The target is a DUF5615 domain-containing protein from the Bacteroidota/Chlorobiota group.

Target sequence: MKLLFDQNISHRIIAKISADFAEATHVREVGLRDATDRVIWEYAKEFDYTIVTKDDDFEKFHLVWGAPPKVVWLKIGNSQTDEIARILIQQKERIQHFITKELEIGLLEIYPLTIIL

Starting nanobody, numbered sequentially like the target: QVQLVESGGGLVQAGGSLRLSCAASGSISSIDFMGWYRQAPGKQREVVATSLINGYTIYADSVKGRFTISRDNDKNTVDLQMNNLKPEDTADYYCRALFFGRGLGKYEYWGQGTQVTVSS

Predicted starting complex, target first:
Amino acid sequence: MKLLFDQNISHRIIAKISADFAEATHVREVGLRDATDRVIWEYAKEFDYTIVTKDDDFEKFHLVWGAPPKVVWLKIGNSQTDEIARILIQQKERIQHFITKELEIGLLEIYPLTIIL
Amino acid sequence: QVQLVESGGGLVQAGGSLRLSCAASGSISSIDFMGWYRQAPGKQREVVATSLINGYTIYADSVKGRFTISRDNDKNTVDLQMNNLKPEDTADYYCRALFFGRGLGKYEYWGQGTQVTVSS
């Protein structure tokens, strides 16, 4: 699974999830640290990344331009990097299904798990 | 409008080198992405290499270490140096330019293509 984390998630996430998401990278690691969200969107499209973000700007691009790329939108508030990593690992199978099997939906919203029964 | 003109394709033996060139002309402000794609017979078009306006370069895994992209933002040109060519590199090679306009405007242009054939 090729995940691209935008600037609003710490680049330290990569090391914490590498066992489960070996192809994950961060905008800092691919020369996009100062890139606009539109440039990040186009990069993800061309190189088959799924964008992972806490920001609503990529949801807006999804509405206007559609997938690809797919977007994983973390609706989890101000969580520490370790907590974000744990959520992603716990939801690995759901994310994998979304990326590889879902043909019509290009946006996955991830919520804090403690409120879902 | 923007026009892209490619050159440099041809026939080469495996292990050889070619250099492709692409020049953009017309009503151009800044090109955000400028790069090379290829399409082999019976296959989908794929990215080979691209260069961002900030100088960052991205390569397909299959060409890393063999191909080098270079871009001149003042002349709006992009070149692809292809070394150690393999029969698998045989394809039509297309230049692509993309820039973002006002609001959510997105403008994409393609060249006519140049054929690269690598014989064994």

Every structure and effect described here comes from a computed model of the interface, not from measurement.

## Candidate 1: Phe99Glu

Introducing Phe99Glu produces no predicted shift in binding. Neither side chain makes a steady target contact from this position in the binder's CDR3, which may be why a ring and an acid serve equally well. The starting sequence remains the working design.

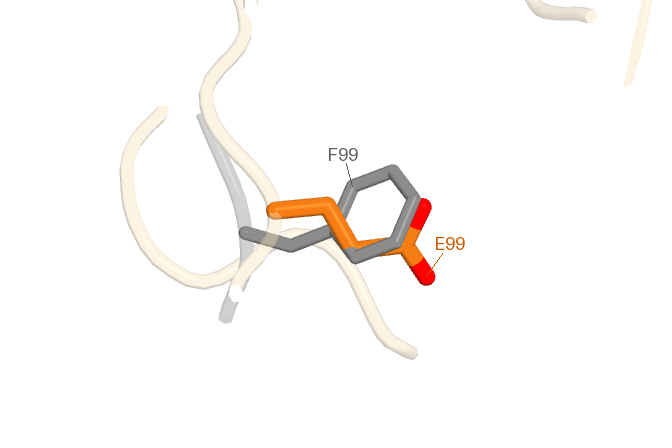
Phe99Glu, with no target residue near enough to draw; close-ups show the old side chain in gray, the new in orange and target residues in blue. Each close-up shows one of several predicted models, with close polar atoms joined by dashes; only those that persist from model to model count as bonds in the text.

## Candidate 2: Met34Leu + Leu104Phe

The Met34Leu + Leu104Phe variant has improved predicted binding and becomes the working design. Position 34 in CDR1 makes no steady target contact with either residue. In CDR3, Phe104 covers the same target patch as leucine (Phe61, Val64 and Trp65) and adds a backbone hydrogen bond to Trp65, while the binder's Gly103 loses one to target Arg38. A ring plausibly suits this aromatic patch, but neither mutation is tested alone.

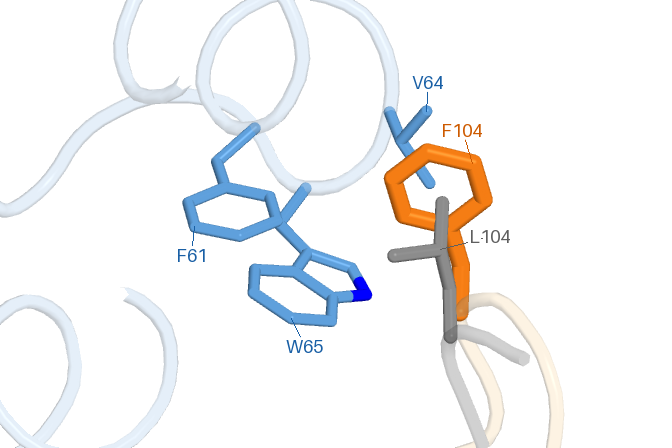
Leu104Phe with target Phe61, Val64 and Trp65.

## Candidate 3: Asp32Glu

With Asp32Glu, the binder is predicted to hold the target much as before. Aspartate at this CDR1 position has no steady partner, whereas the longer glutamate reaches target Val39. The added contact brings no evident benefit, and the mutation is set aside.

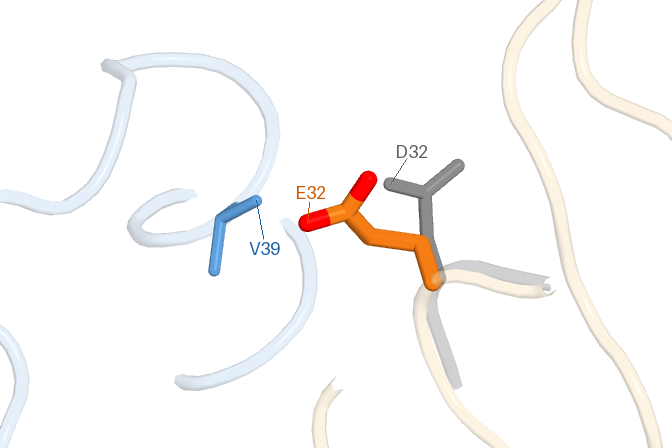
Asp32Glu with target Val39.

## Candidate 4: Gly101Asn

Introduce Gly101Asn and predicted binding declines. The backbone of Gly101 in CDR3 hydrogen-bonds to target Arg38, but asparagine only grazes that residue, and the binder's Arg102 and Gly103 bond to it instead. The loop appears to settle differently, perhaps because it benefits from glycine's conformational freedom. Gly101 stays.

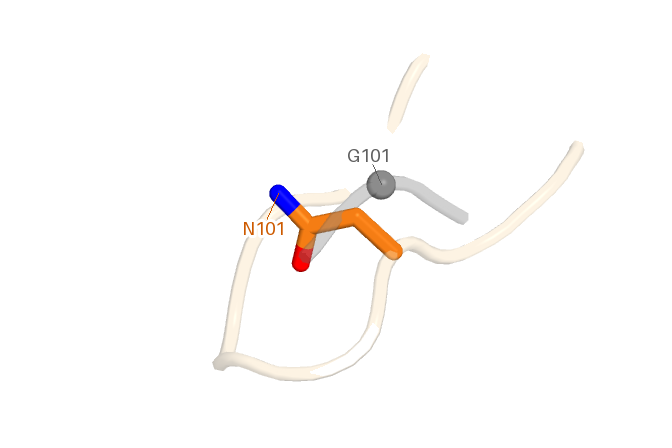
Gly101Asn, with no target residue near enough to draw.

## Candidate 5: Arg96Gln + Gly101Leu

For Arg96Gln + Gly101Leu, modelled binding is severely impaired, and the pair is dropped. Arg96 in CDR3 forms salt bridges with target Glu42 and Glu46, one helical turn apart; neutral glutamine makes no steady contact. Leu101 preserves the backbone bond to target Arg38. The missing salt bridges are the likelier cause, although leucine may contribute.

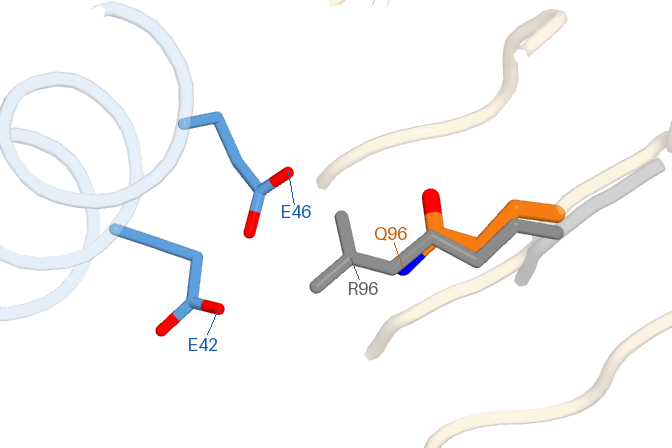
Arg96Gln with target Glu42 and Glu46.

## Candidate 6: Leu52Asn + Tyr59Phe

Carrying Leu52Asn + Tyr59Phe, the binder is expected to bind far less readily. Both positions lie in CDR2 and only brush the target before and after, 52 at Leu32 and Val39, and 59 at Phe47. The losses occur elsewhere: the binder's Phe33 leaves target Tyr43, and its Arg96 and Lys106 lose salt bridges to Glu46 and Glu42, respectively. One or both original residues may help position the binding loops, and both are retained.

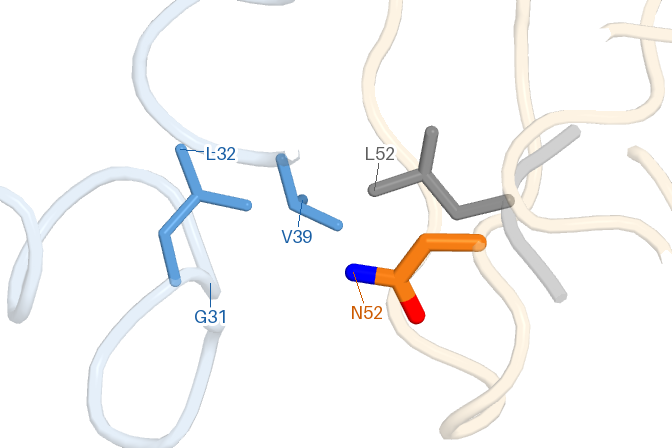
Leu52Asn with target Gly31, Leu32 and Val39.

## Candidate 7: Arg96Val + Leu98Pro

Introducing Arg96Val + Leu98Pro brings a steep decline in predicted binding, with no reliable placement on the target. In the working design, Arg96 pairs with both target glutamates and its CDR3 neighbor Leu98 rests against Glu42. Valine cannot supply the charge, and proline may distort the backbone. Neither is kept.

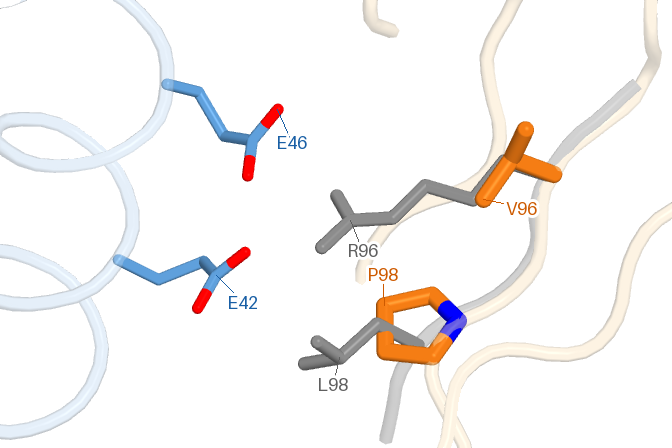
Arg96Val + Leu98Pro laid onto the working design's pose, with target Glu42 and Glu46.

## Candidate 8: Phe33Gly + Lys106Tyr

The Phe33Gly + Lys106Tyr variant is greatly impaired in predicted binding and is discarded. Phe33 in CDR1 ordinarily lies across target Val39, Glu42 and Tyr43, while Lys106 in CDR3 forms a salt bridge with Glu42 and leans on Trp65. The pair removes a broad packing surface and a charge together. No trustworthy complex emerges to show which matters more.

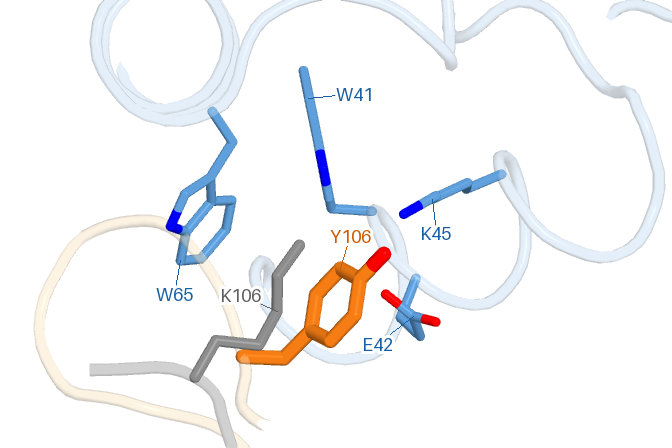
Lys106Tyr laid onto the working design's pose, with target Trp41, Glu42, Lys45 and Trp65.

## Candidate 9: Tyr56Glu

With Tyr56Glu, the binder is expected to bind about as readily as before. Tyr56 in CDR2 sits against the target loop at Val30 and Gly31 and hydrogen-bonds to the Val30 backbone. Glutamate keeps only the Gly31 contact, suggesting that the others contribute little. The working design keeps tyrosine.

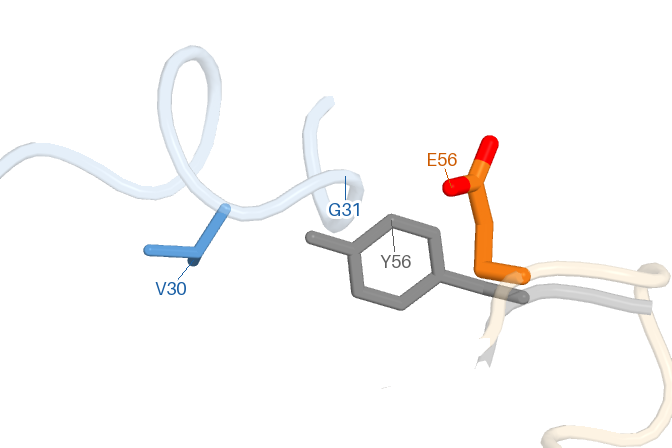
Tyr56Glu with target Val30 and Gly31.

## Candidate 10: Phe33Ser + Arg96Tyr

Introduce Phe33Ser + Arg96Tyr and predicted binding falls sharply, leaving the binder's position uncertain. Serine is too small to replace the ring over target Val39, Glu42 and Tyr43, and tyrosine offers no positive charge to Glu42 and Glu46. Either loss could be responsible, and both mutations are dropped.

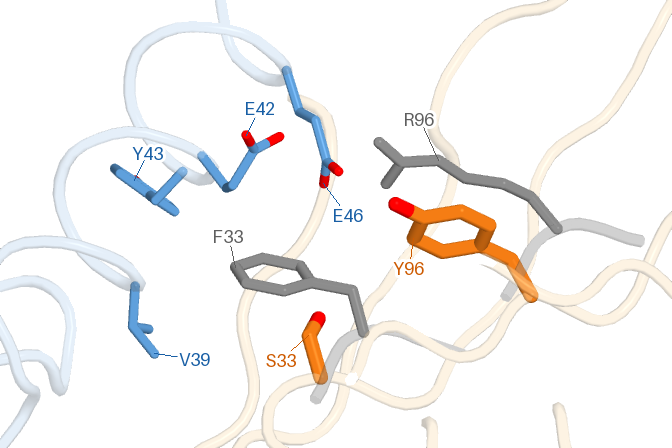
Phe33Ser + Arg96Tyr with target Val39, Glu42, Tyr43 and Glu46.

## Candidate 11: Thr50Lys + Arg96Phe

For Thr50Lys + Arg96Phe, computed binding is badly impaired, again without a dependable complex. The compact Thr50 in CDR2 touches target Phe47, where a long, charged lysine may fit poorly. That new charge evidently does not make up for removing the arginine that pairs with Glu42 and Glu46. The working design stands.

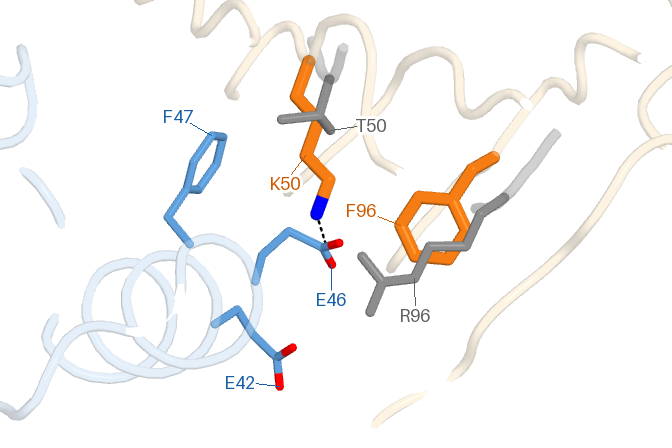
Thr50Lys + Arg96Phe with target Glu42, Glu46 and Phe47.

## Candidate 12: Asn54Ala

Given Asn54Ala, the binder is predicted to bind less readily. Asn54 in CDR2 makes only glancing contact with target Gly31, and alanine makes none that persists. So small a change explains little, but asparagine hydrogen-bonds to the Gly31 backbone in the starting design, and alanine's side chain cannot. Asn54 is retained.

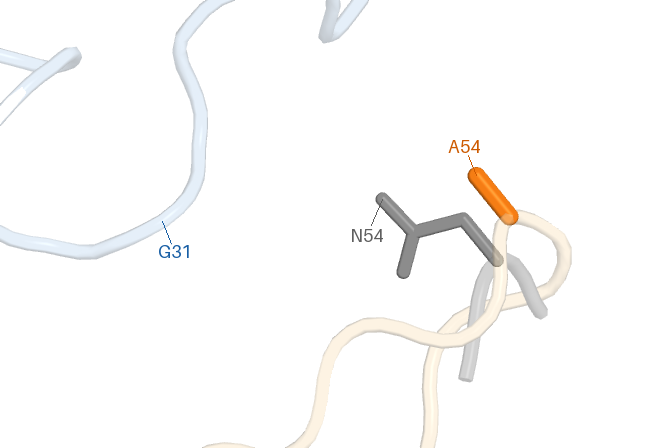
Asn54Ala with target Gly31.

## Candidate 13: Arg96Lys + Phe100Glu

Introducing Arg96Lys + Phe100Glu causes a large predicted decline, and the binder cannot be placed with confidence. Lysine keeps the charge but lacks the broad guanidinium group that helps arginine span two glutamates. Glu100 replaces a CDR3 ring lying against target Arg38 and Val39 with an acid, close to an already acidic surface. The pair is rejected, though it cannot show whether lysine alone would serve.

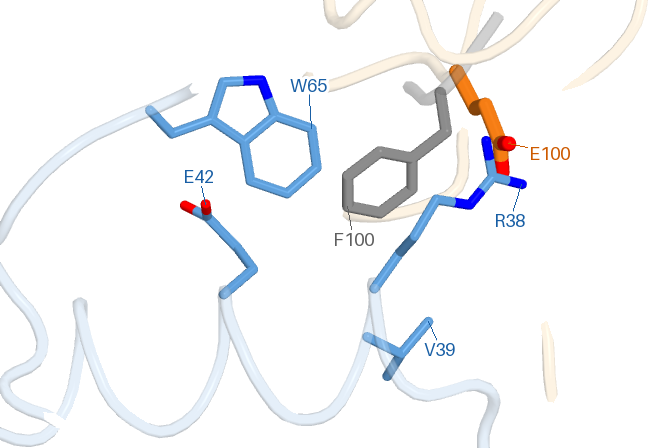
Phe100Glu laid onto the working design's pose, with target Arg38, Val39, Glu42 and Trp65.

## Candidate 14: Ile58Arg

The Ile58Arg variant shows improved predicted binding and becomes the working design. Isoleucine at this CDR2 position contacts target Tyr43 and Phe47. Arginine keeps both contacts, reaches target Tyr49 and hydrogen-bonds to both tyrosines. The binder's Val47 and Thr50 also gain contact with target Glu46, and Asn54 regains its bond to Gly31. These additions apparently outweigh any repulsion from the target's nearby Lys2.

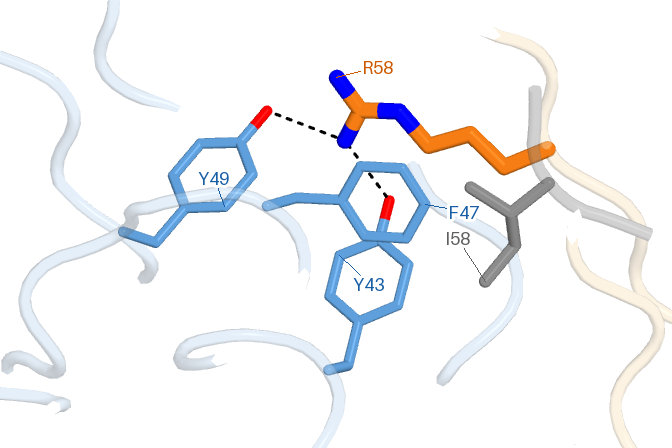
Ile58Arg with target Tyr43, Phe47 and Tyr49.

## Candidate 15: Asp32Glu + Arg58Pro

With Asp32Glu + Arg58Pro, the binder is expected to bind more readily, and both mutations enter the working design. Glu32 turns a marginal contact with target Val39 into steady packing. Pro58 gives up arginine's hydrogen bonds and its reach to Tyr49, but still meets Tyr43 and Phe47 and removes the like charge near Lys2. The binder's Tyr56 also gains contact with target Leu32.

Proline often sits well against aromatic rings and may steady the backbone. Asp32Glu alone made no difference earlier, which points toward proline, but that comparison had Ile58 present and does not settle the credit.

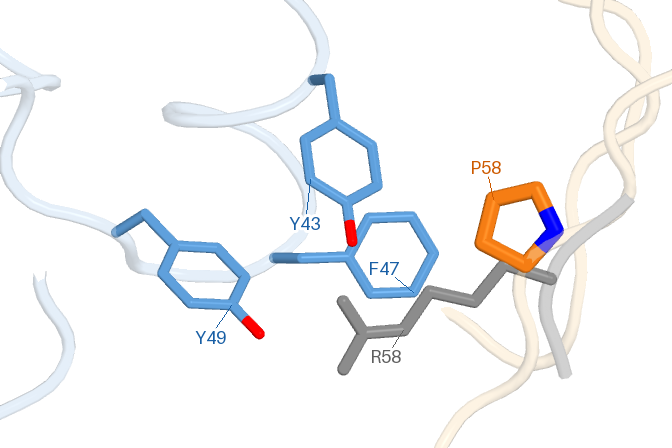
Arg58Pro with target Tyr43, Phe47 and Tyr49.

## Candidate 16: Leu98Tyr + Gly101Ala

Introduce Leu98Tyr + Gly101Ala and modelled binding weakens. Tyr98 still contacts target Glu42, and Ala101 keeps the backbone bond to Arg38. However, the binder's Lys106 loses both Glu42 and Trp65, and its Glu32 leaves Val39. Extra bulk at either CDR3 position may displace these residues, so neither mutation is carried forward.

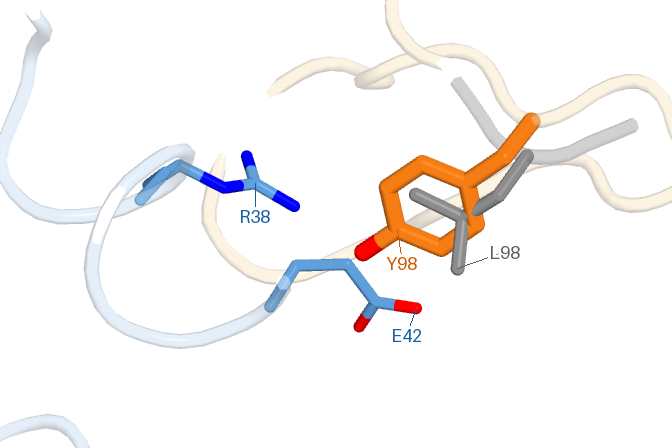
Leu98Tyr with target Arg38 and Glu42.

## Candidate 17: Tyr59Trp + Phe100Met

The Tyr59Trp + Phe100Met variant has impaired predicted binding and is not adopted. Position 59 still only skims target Phe47. Met100 keeps the contacts with Arg38 and Val39 and adds Glu42, but the binder's Phe104 loses its backbone bond to Trp65. A flexible chain may support CDR3 less well than a ring, although tryptophan could also be responsible.

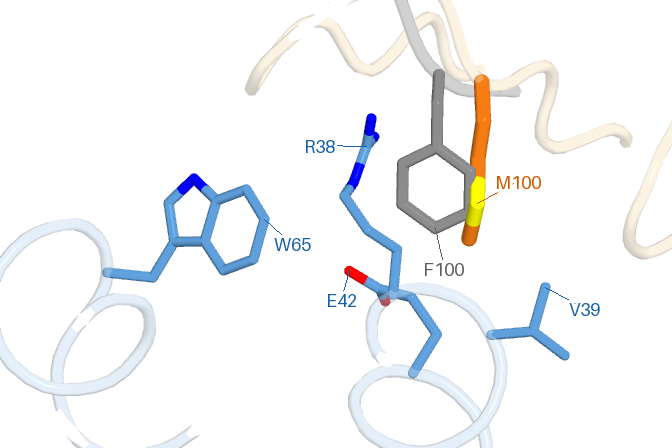
Phe100Met with target Arg38, Val39, Glu42 and Trp65.

## What the target asks of a binder

The best design is candidate 15, which carries Asp32Glu + Met34Leu + Ile58Pro + Leu104Phe relative to the start. Its predicted binding is far better, and its interface is modelled with confidence.

Final sequence: QVQLVESGGGLVQAGGSLRLSCAASGSISSIEFLGWYRQAPGKQREVVATSLINGYTPYADSVKGRFTISRDNDKNTVDLQMNNLKPEDTADYYCRALFFGRGFGKYEYWGQGTQVTVSS

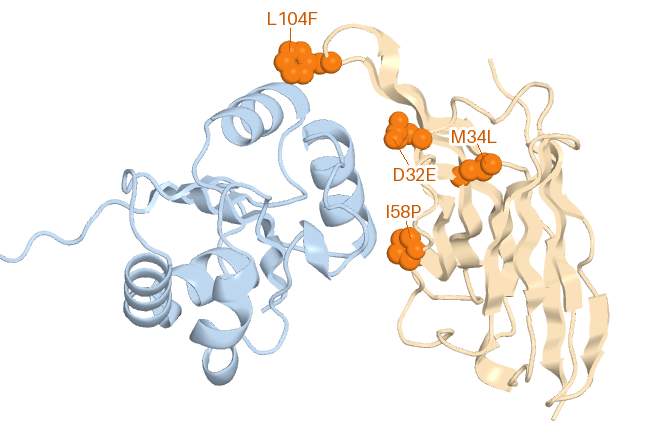
The final complex, with the target in pale blue, the binder in pale orange and side chains that differ from the start as orange spheres.

The predictions favor a binder that meets the target helix from Arg38 to Phe47 with positive charge surrounded by nonpolar packing. Arg96 pairs with target Glu42 and Glu46, supported by Lys106 at Glu42 and by hydrogen bonds from Tyr37 and Thr50 to Glu46. Every candidate replacing Arg96 fares far worse, though each also carries a second mutation.

Around those charges, the models favor rings at binder positions 33 and 100 over target Val39, leucine at 98, and phenylalanine at 104 against target Phe61, Val64 and Trp65. Target Tyr43 and Phe47 accommodate arginine or proline at binder position 58, with proline in the best combination. Gly101 and Asn54 are worth keeping for their hydrogen bonds to target Arg38 and Gly31.

Binder positions 32, 56 and 99 each tolerate glutamate. The predictions argue against removing the central positive charges, stripping the ring from 33, adding bulk at 98 and 101, or assuming that Leu52 and Tyr59 are free to change because they make so little contact.